Scientist: What is the target?

Colleague: A response regulator from a Chloroflexota bacterium, possibly just one domain of it. The site spans helices and neighbouring loops, mixing acidic and hydrophobic residues.

Scientist: The target sequence is: MTSDEPEATTHNETNRQTILLVVDDDEDIGEFIAQALKDETPYQVLHVTDAARALETINSIKPSLFILDYSLPGIDGLKLADHLHLVEGLETIPIVMMSAVSPPAKEMRKRKITFLSKPFELNDLFATIEKLLAEQKK

The starting design, an 85-residue minibinder, is: DEEELRRLLQELLNFALRALTYVRRLPPSSYDIDEIEEAVEKPFEEVEKEIEEDKEAEEEERERFRRRLRRQRRIFRRIMRKRRR

Predicted structure:
Amino acid sequence: MTSDEPEATTHNETNRQTILLVVDDDEDIGEFIAQALKDETPYQVLHVTDAARALETINSIKPSLFILDYSLPGIDGLKLADHLHLVEGLETIPIVMMSAVSPPAKEMRKRKITFLSKPFELNDLFATIEKLLAEQKK
Amino acid sequence: DEEELRRLLQELLNFALRALTYVRRLPPSSYDIDEIEEAVEKPFEEVEKEIEEDKEAEEEERERFRRRLRRQRRIFRRIMRKRRR
């Protein structure tokens, strides 16, 4: 007797498994950017306004890419990036750092961080994200 | 068609983001917030009109762009209201 159980092999959740986490204490501009990403890309996008919420969020969600503001309350974005990369399973997750001021080149070389200078075009952000996600494959 | 509407929306959102970043970084005394808001609202109106006038687009497609435009316009307006405070 052959098994007649249908398989949902056409059910693909790959597009919904790609999660971008935006960490930006500017709730207004951060929301604008996050909504633009939600509308213009197939990715899931979450926005949090501080490092504590970001660290709490990764307890239950494994982002595929982080978008961090350099200027965060209580901790700069470089230190947050270091904390995120210490988490098991997130060590190589790409980080885009948004900043009006260029971090020292030494600090950027030391970390796997792509810098995006404010003000930036949304198309530059989209292109940077696509490049980093494509490079994330082995 | 869908590609043209997507292009128009992306150009609008880039312009809006530049305006929002500008008002965020500069002291309020260095810009006319009414002028900036009007400069961004006109393109919102123009893209909305393009969405409604696209006879080749299906209604479902127009509704998708309409929702995207409305969400971003609402966010933009809220931010501008907070800046006027």

How is binding judged?

Colleague: All structures and outcomes here are computed, not measured. The binder meets the target through its first and third helices.

Scientist: In the binder's third helix, Lys82 forms salt bridges with the target's Glu27 and Asp28. What does Lys82Tyr do to binding?

Colleague: It weakens predicted binding. Tyrosine only grazes Asp28, and losing the positive charge beside two acids probably accounts for that.

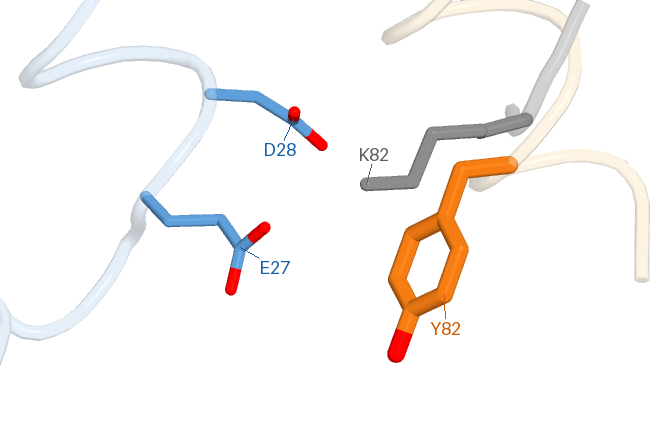
Lys82Tyr near the target's Glu27 and Asp28, with the old side chain gray, the new one orange and target residues blue. The close-ups each come from a single predicted structure, whose polar contacts are dashed; some don't hold up in repeat predictions, and the text doesn't count them.

Scientist: Ile75, in the same helix, rests against the target's Glu31, Phe32 and Gln35. Does Ile75Thr improve on the working design?

Colleague: No, predicted binding declines. Of those partners, threonine keeps only Phe32, and is probably too small and polar to cover the patch.

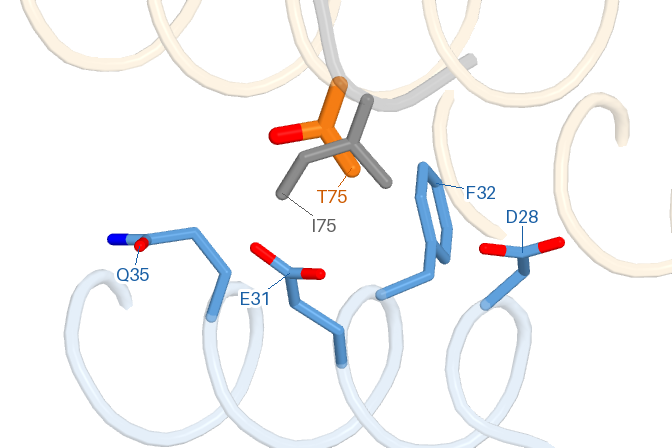
Ile75Thr with the target's Asp28, Glu31, Phe32 and Gln35.

Scientist: Gln10, in the binder's first helix, only brushes the target's Glu40, Asn123 and Phe126. Does Gln10Met reduce affinity?

Colleague: No, it raises predicted affinity greatly. Methionine settles against Glu40, Leu122 and Phe126, its flexible, nonpolar chain apparently suiting the latter two. This variant becomes the working design.

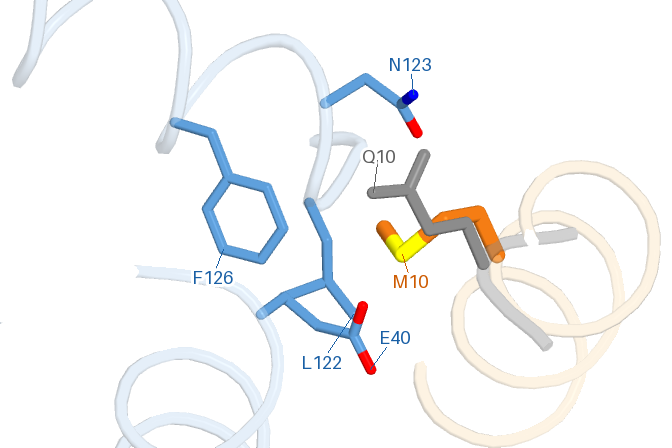
Gln10Met with the target's Glu40, Leu122, Asn123 and Phe126.

Scientist: A helical turn along, the binder's Asn14 hydrogen-bonds to the target's Glu121, Asn123 and Leu122 backbone. Rate Asn14Phe: helps, hurts or neutral?

Colleague: It hurts badly in the prediction. The ring touches Phe120 and Glu121 but cannot replace those hydrogen bonds, a likely cause of the drop.

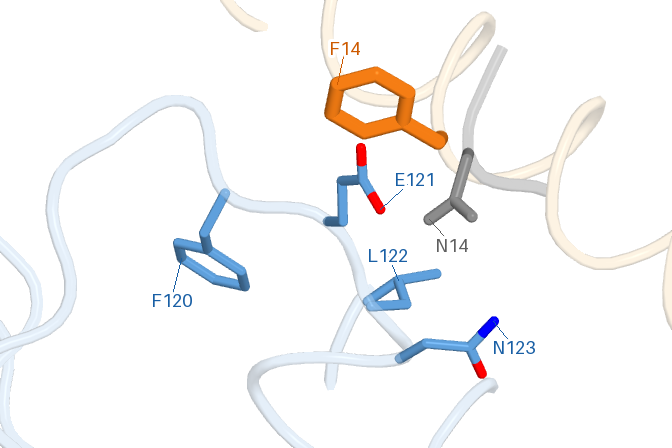
Asn14Phe with the target's Phe120, Glu121, Leu122 and Asn123.

Scientist: The binder's Arg71, in the third helix, lies against the target's Gln35 and pairs with Asp39. Summarise the consequence of Arg71Phe.

Colleague: Sharply reduced binding, as modelled. Phenylalanine retains the Gln35 contact but loses the salt bridge, suggesting that the charge matters.

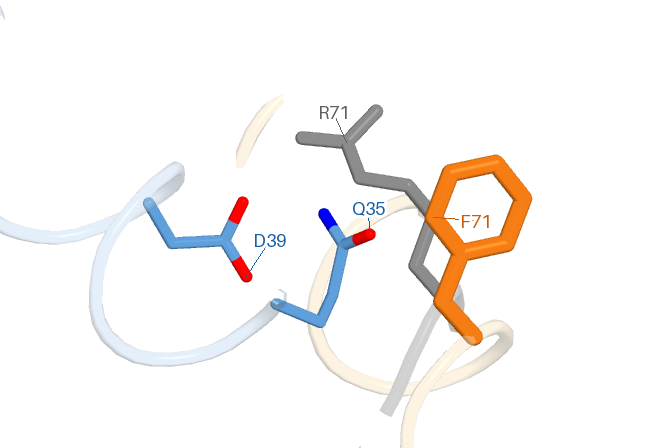
Arg71Phe with the target's Gln35 and Asp39.

Scientist: Nearby, the binder's Arg68 touches the target's Asp39 and makes a salt bridge to Glu40. What's the effect of Arg68Tyr?

Colleague: Negative, by prediction. Tyrosine touches both acids and hydrogen-bonds to Glu40, so its own contacts offer no clear explanation. Elsewhere, the binder's Leu17 loses touch with the target's Ile33.

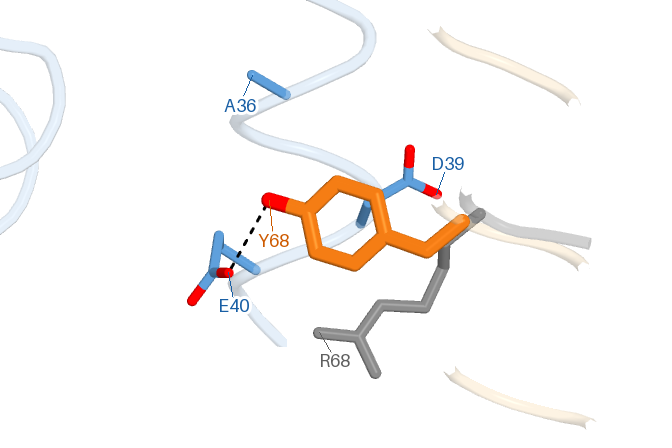
Arg68Tyr with the target's Ala36, Asp39 and Glu40.

Scientist: In the working design, Leu17 of the first helix nestles among the target's Phe32, Ile33 and Leu122. What does Leu17Val do?

Colleague: It weakens computed binding. Valine keeps Phe32 and Leu122 but no longer reaches Ile33, probably leaving this hydrophobic patch less well filled.

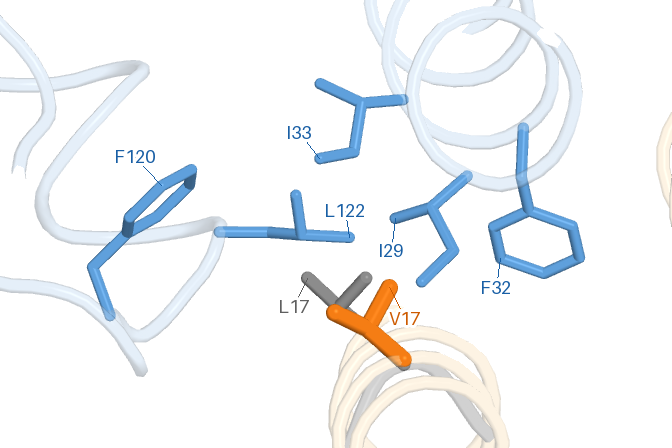
Leu17Val with the target's Ile29, Phe32, Ile33, Phe120 and Leu122.

Scientist: Does Leu17Gln, replacing the same leucine, improve on the working design?

Colleague: No, modelled binding declines. Glutamine also misses Ile33, and seems to bring a polar amide into greasy surroundings without a compensating hydrogen bond.

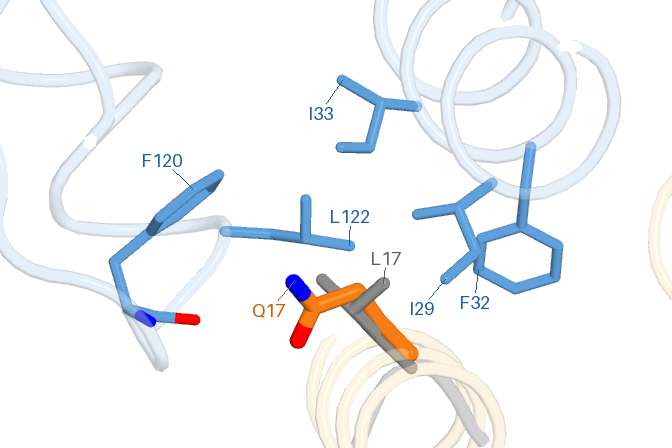
Leu17Gln with the target's Ile29, Phe32, Ile33, Phe120 and Leu122.

Scientist: Does Leu17Asn, with its shorter amide, reduce affinity?

Colleague: No, predicted affinity stays about level. Asparagine gives up the target's Phe32 and Ile33, keeps Leu122 and hydrogen-bonds to the Phe120 backbone. The binder's Arg24 also trades the target's Asp26 for Asp24, Asp25 and Asp69. These new bonds may offset the lost packing. Leucine stays.

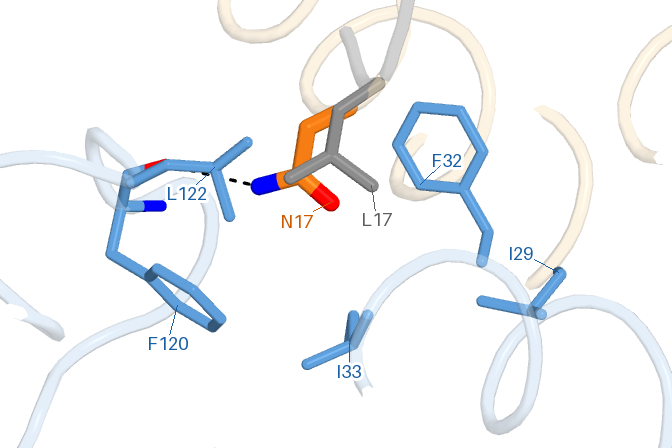
Leu17Asn with the target's Ile29, Phe32, Ile33, Phe120 and Leu122.

Scientist: Rate Leu17Lys, at that same spot: helps, hurts or neutral?

Colleague: It is predicted to hurt severely, though the complex is too uncertain to read contacts from. Burying a charge among hydrophobic side chains is a plausible cause.

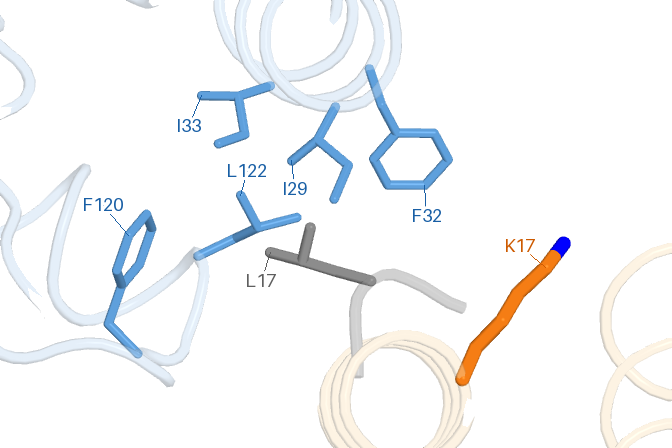
Leu17Lys laid onto the earlier design's pose, with the target's Ile29, Phe32, Ile33, Phe120 and Leu122.

Scientist: Next door, the binder's Arg18 makes a salt bridge with the target's Glu121. Summarise the consequence of Arg18His.

Colleague: Essentially unaltered binding, as computed. Histidine hydrogen-bonds to the target's Phe120 backbone instead, so that salt bridge looks replaceable. The swap is not carried forward.

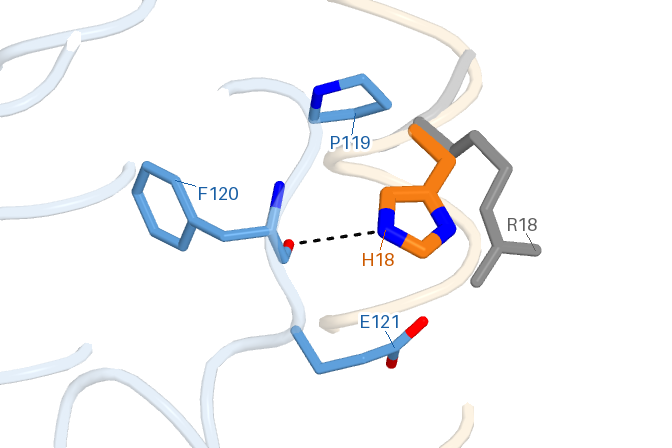
Arg18His with the target's Pro119, Phe120 and Glu121.

Scientist: Back to the binder's Arg68, which touches the target's Asp39 and pairs with Glu40. What's the effect of Arg68Glu?

Colleague: Neutral, in the model. Glutamate lies against both acids despite their like charge. Arginine stays, but its salt bridge appears dispensable, so losing it is unlikely to explain the tyrosine result.

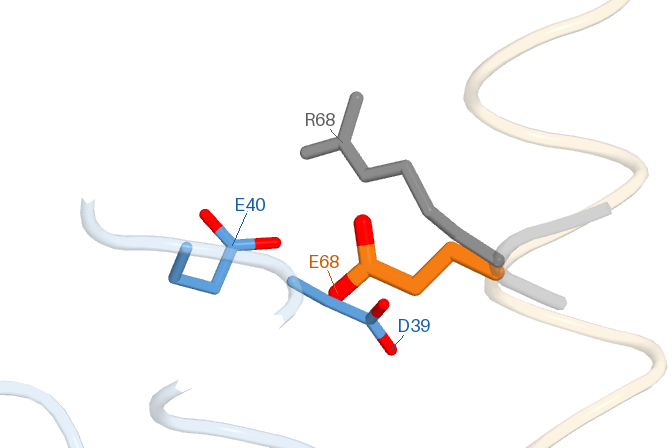
Arg68Glu with the target's Asp39 and Glu40.

Scientist: What does Asn14Gln do, where the binder's asparagine bonds to the target's Glu121, Asn123 and Leu122 backbone?

Colleague: Nothing notable; predicted binding holds steady. Glutamine hydrogen-bonds to the backbones of Phe120 and Leu122. Set beside phenylalanine, this suggests that hydrogen bonding matters more here than exact length. Asparagine remains.

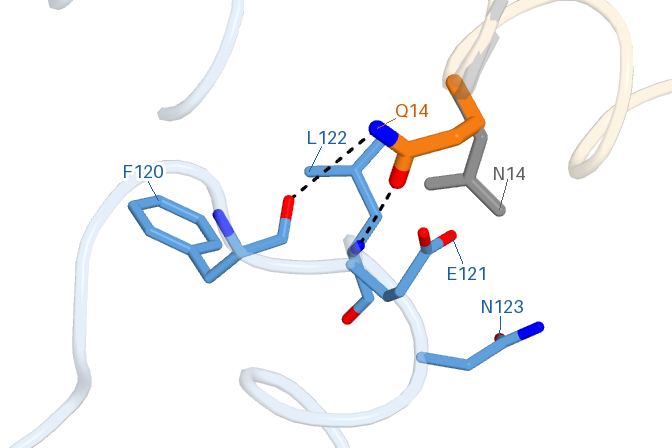
Asn14Gln with the target's Phe120, Glu121, Leu122 and Asn123.

Scientist: The binder's Leu13, in the first helix, now only skims the target's Phe32, Glu40 and Leu122. Does Leu13Val improve on the working design?

Colleague: No, predicted binding falls steeply. Valine actually sits against Phe32 and Leu122, so its contacts don't explain why. The binder's Gln72 loses its hydrogen bond to the Phe32 backbone, and valine generally suits helices less well than leucine; either might contribute.

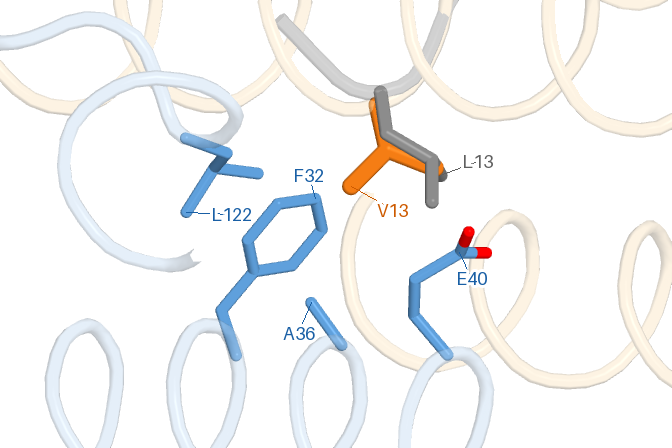
Leu13Val with the target's Phe32, Ala36, Glu40 and Leu122.

Scientist: Returning to the binder's Arg71, with its Gln35 contact and Asp39 salt bridge, does Arg71Leu reduce affinity?

Colleague: Yes, it reduces predicted affinity, though less than phenylalanine does. Leucine scarcely reaches the target's Gln35. Both swaps give up the Asp39 pairing, the likely shared cost.

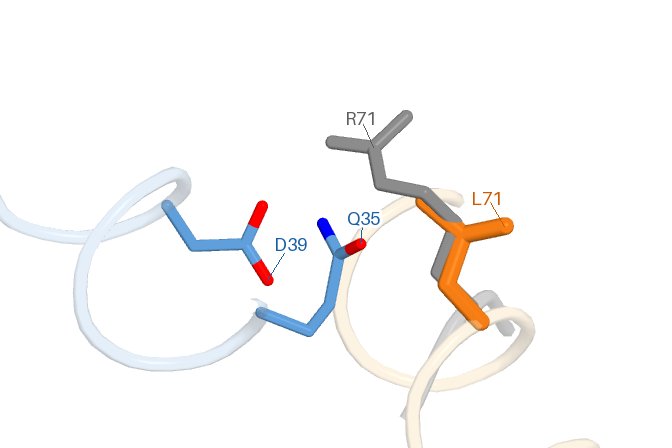
Arg71Leu with the target's Gln35 and Asp39.

Scientist: Thr21, in the binder's first helix, makes only glancing contact with the target's Ile29. Rate Thr21Trp: helps, hurts or neutral?

Colleague: It helps, by prediction. Tryptophan spreads across Ile29 and the loop residues Lys118, Pro119 and Phe120, while the binder's Arg18 gains contact with Pro119. The broad ring probably covers surface that threonine leaves open. The working design takes this swap.

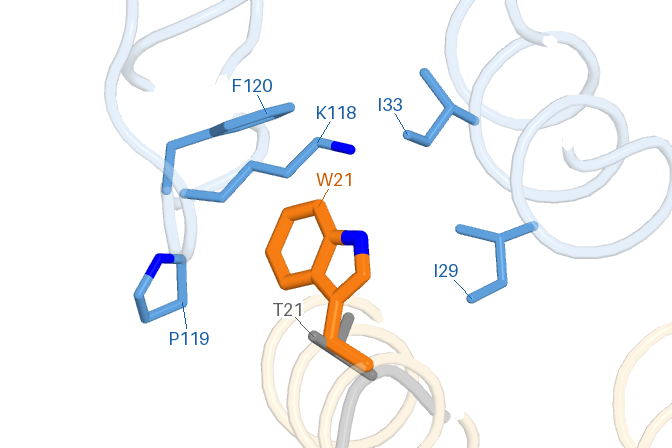
Thr21Trp with the target's Ile29, Ile33, Lys118, Pro119 and Phe120.

Scientist: Which design comes out best overall?

Colleague: Gln10Met + Thr21Trp, predicted to bind far better than the start, with a confidently modelled interface. Its sequence is: DEEELRRLLMELLNFALRALWYVRRLPPSSYDIDEIEEAVEKPFEEVEKEIEEDKEAEEEERERFRRRLRRQRRIFRRIMRKRRR

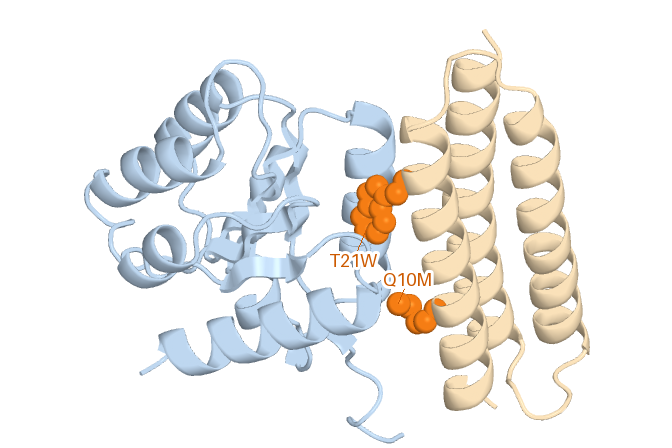
The final complex, target pale blue and binder pale orange, with side chains that differ from the start as orange spheres.

Scientist: So what does this target want from a binder?

Colleague: The predictions favor nonpolar side chains over its hydrophobic surface: the binder's Met10 against the target's Leu122 and Phe126, Trp21 between Ile29 and the Pro119 loop, and Leu17 and Ile75 against Phe32, with Leu13 retained. Position 14 suits a hydrogen-bonding amide.

Along the acidic helix, they favor positive charge at binder positions 71 and 82, facing the target's Asp39 and its Glu27 and Asp28. The salt bridges from Arg18 and Arg68 look less important.

They disfavor phenylalanine at binder position 14, tyrosine at 68, uncharged replacements at 71 and 82, and smaller side chains at 13 and 75. Position 17 tolerates asparagine, but not valine, glutamine or, least of all, lysine.